# Mutating a minibinder against a Vitiosangium polyketide cyclase

The starting design is a 63-residue minibinder that lays its first helix across a polyketide cyclase from Vitiosangium sp.

Target sequence: MSFQTCPTDIFEASAEHIWELLTTPRLYEEWVDARLLNGPERPLVAGDRLILGAGPGHRLKVVFDVLRLVPKEEVVLDVRLPFGVANHEVLRITPLGPRRCRVTYN

Starting binder: MKKINFKGLRILNAIIYFLYDLYKKNGGKFSKKDVKEIEKFLEKIAKETGVTNFEFDPDKVLN

The two are predicted to dock like this:
Amino acid sequence: MSFQTCPTDIFEASAEHIWELLTTPRLYEEWVDARLLNGPERPLVAGDRLILGAGPGHRLKVVFDVLRLVPKEEVVLDVRLPFGVANHEVLRITPLGPRRCRVTYN
Amino acid sequence: MKKINFKGLRILNAIIYFLYDLYKKNGGKFSKKDVKEIEKFLEKIAKETGVTNFEFDPDKVLN
């Protein structure tokens, strides 16, 4: 069976704010239930890696590899979870107004 | 201030908790039955949420 969908969020936040949350390593702790273990002390660029401590007690390592960034439009991540699971995420940001935007996931 | 919740990334945390709970339930290891349960869970998540593009390497959890 073939299945195709594009999960979507609508945020009451500017596209610029969403971009900041996705590209600022220290801010990941504000929206991911995790602790930042390792990452750049600057905004992310393609090729960068974040290591987060997640799960109970933040003891499990999760690795985010930043594959591609199109400013304020697209974030492409490879995410490695514990126990051999990985996920490829494409987030696209679309402004809907000065304090509103859409994020889609493929 | 309201917390931003990225739907497509939030599901990764649920997967982490599922895997950890299964790991603990089995005394810190996975059986071939557990591999099938992980595959079934990931398939369910993809169907229910539309978040896809998961890869799972059973060799990393089987000893």

The binder's N-terminal loop rests I4 and F6 against target F11, I18 and L21. Helix 1 runs from target W31 past L81 to F83, and binder residues 53 to 57 make backbone hydrogen bonds along target G84 to H88.

All structures here are computed, as is every verdict on whether a mutation strengthens, weakens or preserves binding. Each mutant is built on the best design so far, the parent sequence. Mutated positions are always the binder's.

## Helix 1 and the contacts around it

The first mutant combines N13Y and F54D. N13 only grazes target D33 and A54, while F54, in the binder's strand, lies against target N87. Of the two sequences, the parent is predicted to be the better binder by far. The mutant has no reliable modelled pose. A bulky ring at 13 or a charge replacing the ring at 54 could be responsible.

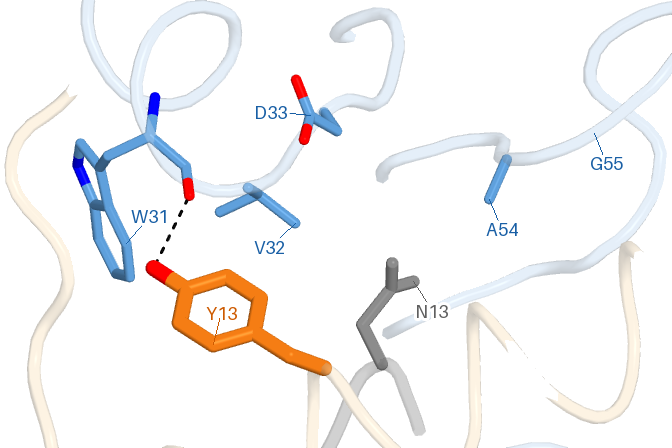
N13Y near target D33 and A54, with the old side chain gray, the new one orange and target residues blue. Here and below, any dashes link polar atoms that lie close in one sampled model; the text follows the consensus of the predictions, so the two can differ.

Next come I16V and Y20L. I16 touches target V62 and L81, and Y20 covers target P56 and L60 while hydrogen bonding to R59. The prediction places this mutant far below the parent sequence, again without a trustworthy pose. Both side chains shrink and the hydroxyl disappears, so lost surface coverage is a plausible cause.

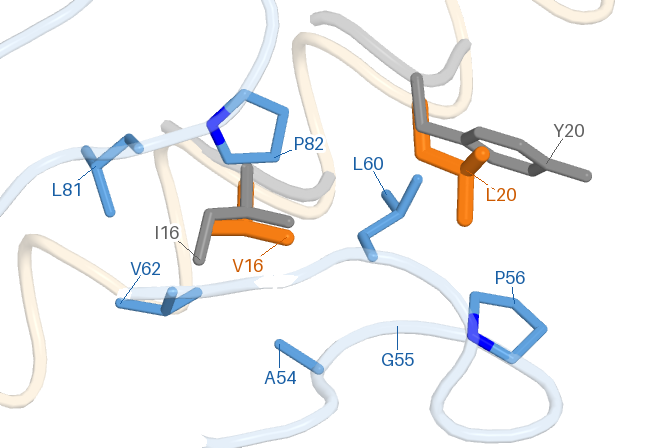
I16V and Y20L with target P56, L60, V62 and L81.

L9K replaces a leucine that contacts target W31 and E89. After this mutation, the predicted affinity is lower. K9 touches target W31 and V32 but forms no salt bridge with E89, and binder L12 loses target V79 and N87. A charge probably sits poorly in this largely nonpolar patch.

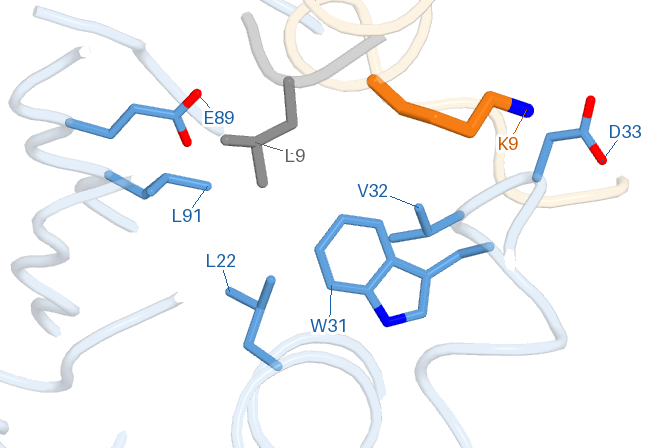
L9K with target W31, V32 and E89.

F30M changes a loop residue that leans on target F83. Computed affinity falls relative to the parent sequence. M30 still reaches F83, and nearby contacts reshuffle, with binder K60 leaving target G84. A flexible methionine may be a poorer partner for that ring than another aromatic.

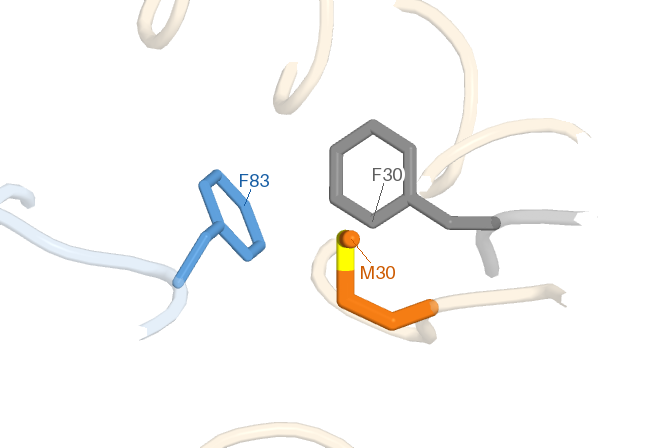
F30M beside target F83.

## The N-terminal loop and the start of helix 1

I4Y alters the residue lying on target F11, I18 and L21. Between parent and mutant, the better predicted binder is the mutant. Y4 keeps those contacts, extends to target A13 and H17, and hydrogen bonds to H17, while binder K2 picks up target E29, E30 and W31. Tyrosine likely suits a greasy patch with a polar rim. I4Y joins the parent sequence.

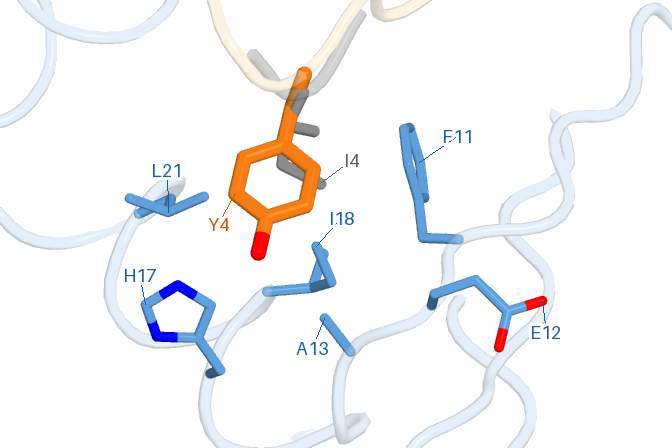
I4Y with target F11, A13, H17, I18 and L21.

Y4R and F54Y change that same tyrosine and the phenylalanine on target N87. The pair ranks far below the parent sequence in predicted binding. R4 abandons the patch and merely brushes target W31, and binder K2 loses its new contacts. Y54 keeps target N87 and adds L81. The contacts point toward the arginine, though neither mutation is tested alone.

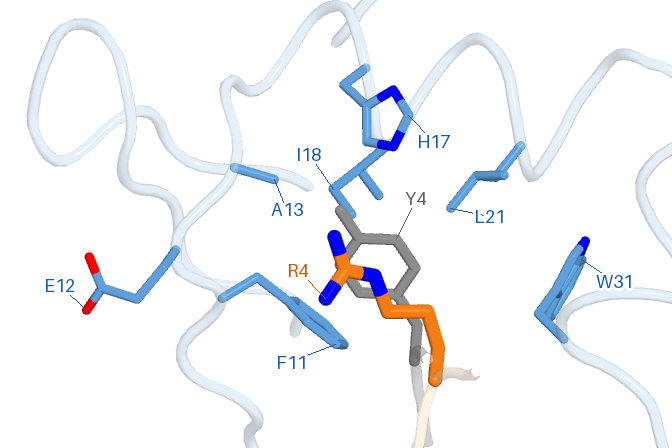
Y4R with target F11, H17, I18, L21 and W31.

The next mutant carries L9M and G50D. In the current parent, L9 touches target W31 and F64, and the G50 backbone hydrogen bonds to target Q4. With both mutations, affinity is expected to be lower. M9 keeps its partners and adds target V32, while D50 meets target T5 and loses the hydrogen bond. Giving up a flexible loop glycine may be the cost, but methionine could contribute.

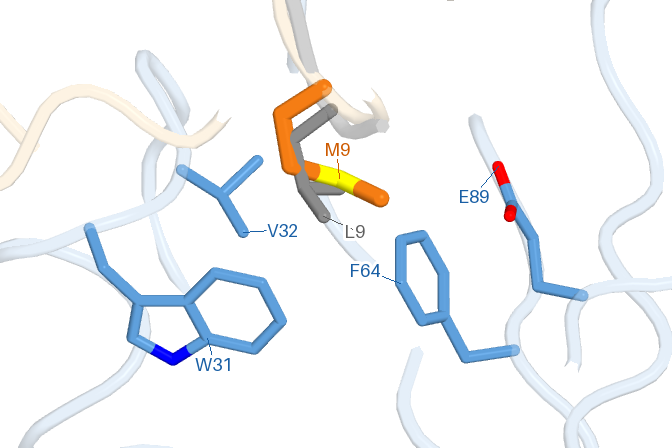
L9M with target W31, V32 and F64.

F6K swaps out a ring nestled among target F11, I18, L21, L22, W31 and Y105. Predicted affinity drops sharply, and no dependable pose remains. Lysine would put a charge in a hydrophobic pocket without filling it as a ring does, which suggests that F6 anchors the binder.

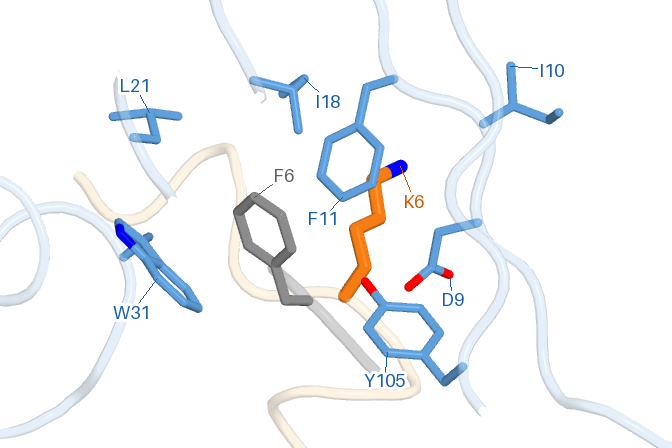
F6K with target F11, I18, L21, W31 and Y105.

G8W and L9F arrive together. G8 scarcely reaches target E89 and Y105, and L9 rests on target W31 and F64. The mutant is predicted to bind better than the parent sequence. W8 contacts target W31, F64, L77, E89, L91 and Y105 and hydrogen bonds to N87, while F9 lies on target V32 and F64. The rings appear to fill space that was left open, although their shares cannot be separated. Both are carried forward.

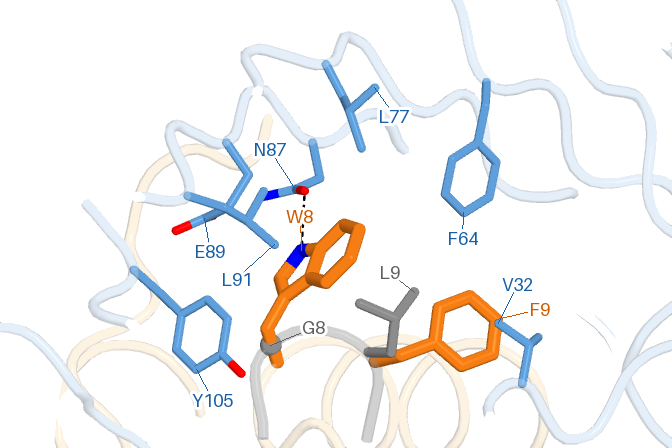
G8W and L9F with target V32, F64, L77, N87, E89, L91 and Y105.

## The edge of the interface

D34S, in helix 2, and T52S, in the loop before the strand, change residues with no consistent target contact. The calculation puts this mutant above the parent sequence. Neither serine makes a lasting contact either, so the interface does not explain the gain. Both mutations are kept.

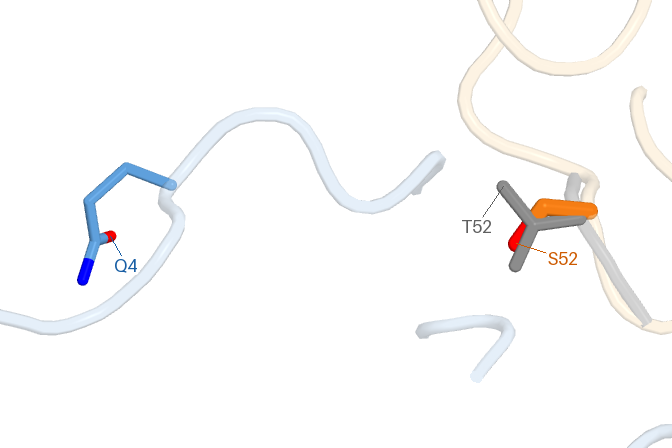
T52S near target Q4.

## Helix 1 and the target's strands

L12Q is paired with L19T. L12 sits on target V79, L81 and N87, and L19 on target F83 and V85. After these mutations, computed affinity is lower. Q12 retains only L81 and T19 only F83, and binder W8 loses target V79 and its hydrogen bond to N87. Either polar replacement could be thinning the hydrophobic contact.

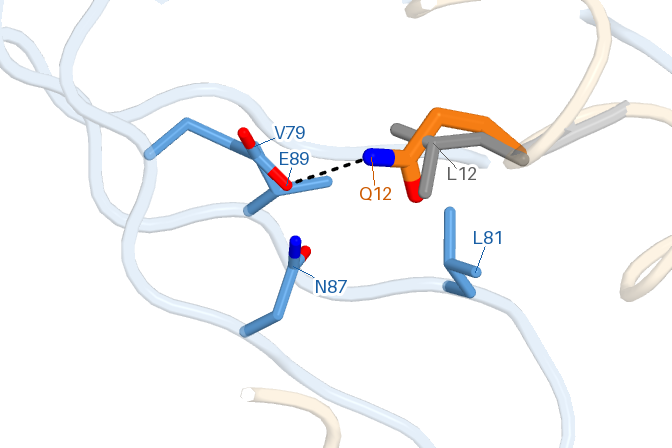
L12Q with target V79, L81 and N87.

Another mutant pairs L12Q with W8L, changing both the leucine over target V79 and the tryptophan that spans target W31, F64, L77, V79, E89, L91 and Y105 and bonds to N87. Predicted affinity stays about level, and the parent sequence is retained. L8 keeps target E89, L91 and Y105, and Q12 keeps L81. Binder F9 now reaches target W31 and L91, perhaps making up for the missing ring. In this combination, at least, tryptophan is dispensable.

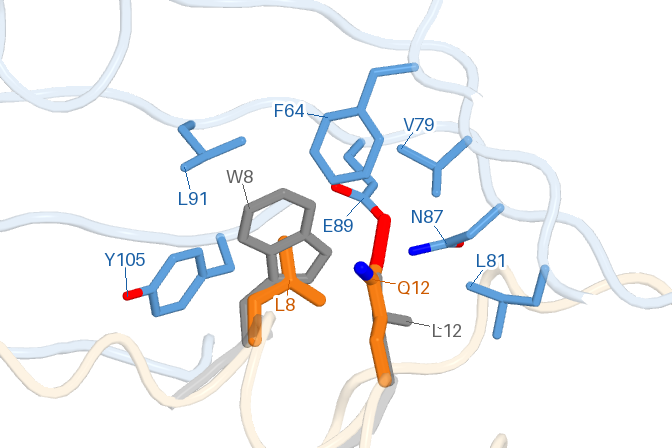
W8L and L12Q with target F64, V79, L81, E89, L91 and Y105.

I15M and Y17I change an isoleucine on target L81 and a tyrosine on target G55 and P56. Here the better predicted binder is the parent sequence. M15 keeps L81 and adds target V85, whereas I17 hardly reaches P56. Flat rings fit well against glycine and proline, so losing Y17 is a reasonable, if unproven, explanation.

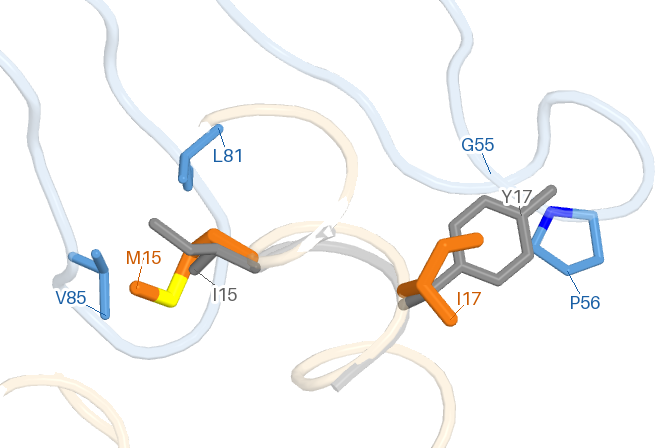
I15M and Y17I with target G55, P56, L81 and V85.

L19F and K60R alter the leucine on target F83 and V85 and the lysine on target G84. Modelled binding places this mutant below the parent sequence. Both positions keep their partners, but R60 comes close to target R80, and binder I15 and L42 lose target L81 and V85, respectively. Charge repulsion, crowding by the new ring, or both could be at work.

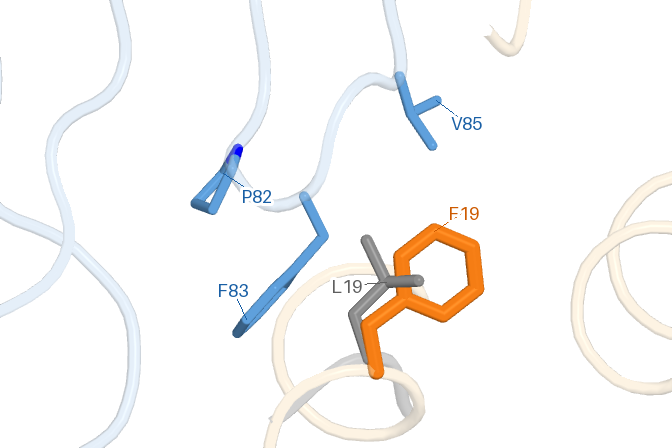
L19F with target P82, F83 and V85.

## Helix 2

I38M and T49Y involve marginal contacts, I38 with target V85 and T49 with target T5 and P7. After these mutations, the expected affinity is much lower. Both new side chains remain peripheral, while binder W8 and L12 lose target V79 and W8 loses its bond to N87. The local contacts do not explain so large a drop, though a disturbance of the binder's own fold might.

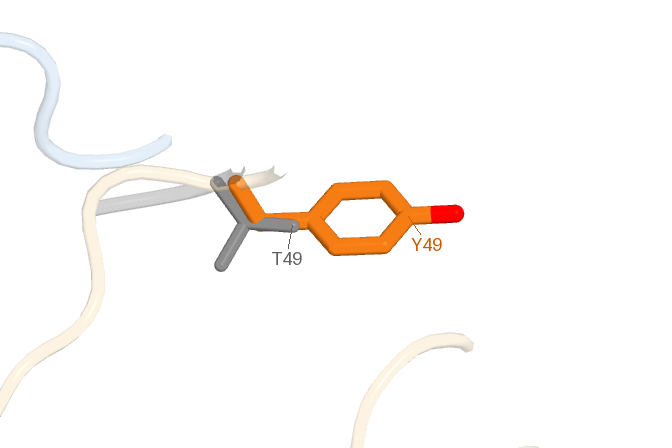
T49Y, with no target residue close enough to be drawn.

## The middle of helix 1

L12Q on its own replaces the leucine over target V79, L81 and N87. Relative to the parent sequence, predicted affinity falls. Q12 keeps L81 and gains a hydrogen bond to target E89, but binder W8 again loses target V79 and its bond to N87. The new bond apparently does not repay the lost packing. Since the same mutation is tolerated alongside W8L, its cost seems to depend on the residue one helical turn away.

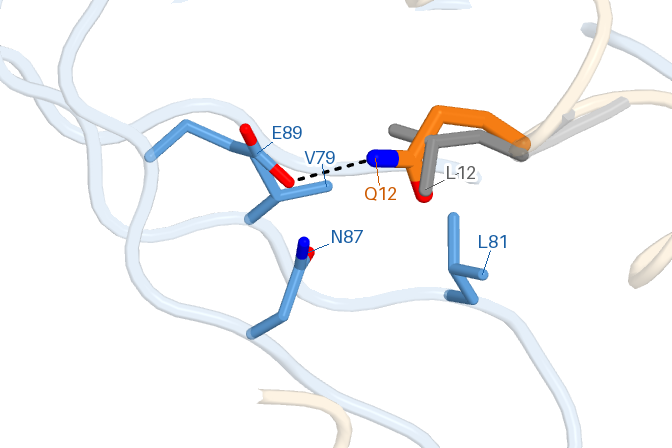
L12Q alone with target V79, L81, N87 and E89.

L19T on its own replaces the leucine on target F83 and V85. Neither parent nor mutant is clearly the better predicted binder, so the parent sequence stays. T19 keeps F83 and gives up V85, while binder Y20 gains contact with F83, possibly compensating. This suggests that L12Q accounts for most of the loss in the L12Q and L19T mutant.

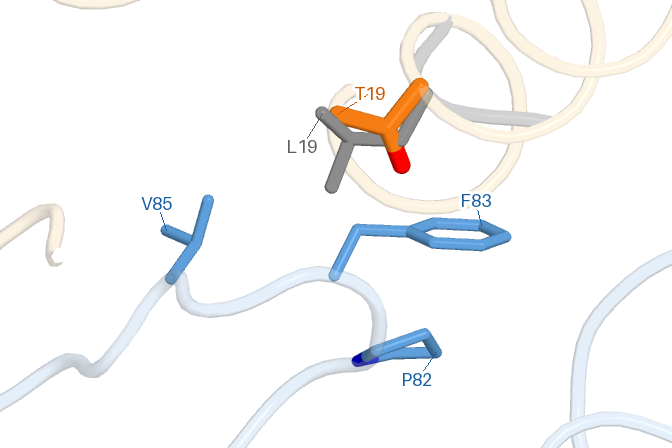
L19T with target P82, F83 and V85.

## What this target wants from a binder

The best design carries I4Y, G8W, L9F, D34S and T52S. It is predicted to bind far better than the starting design, and its interface is modelled with confidence.

Final binder: MKKYNFKWFRILNAIIYFLYDLYKKNGGKFSKKSVKEIEKFLEKIAKETGVSNFEFDPDKVLN

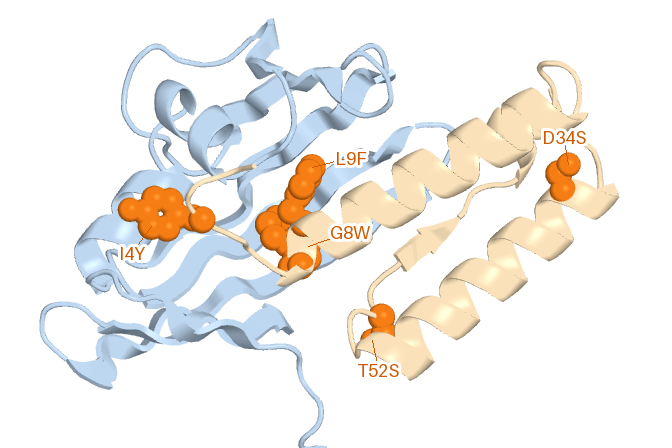
The whole final complex, with the target pale blue, the binder pale orange and side chains that differ from the start as orange spheres.

The predictions favor aromatic residues in the binder's N-terminal loop: phenylalanine at 6 in the pocket around target F11, W31 and Y105, and tyrosine at 4, which covers target L21 and bonds to H17. They also favor substantial hydrophobic side chains at 8 and 9, toward target F64 and L91. With tryptophan at 8, leucine is preferred to glutamine at 12, over target V79 and L81.

Further along, the models favor phenylalanine at binder position 30 against target F83, while position 19 tolerates threonine. Binder I16, Y17, Y20 and F54 are sensible to keep, although they are only ever changed in pairs. The backbone pairing with target G84 to H88 is retained in the final design. The serines at 34 and 52 are favored as a pair, for no evident reason.

The clearest thing the predictions argue against is charge on the hydrophobic face, at binder positions 6 and 9 and probably 4. On weaker evidence from double mutants, they also discourage arginine near target R80 and changes that add bulk along helix 2.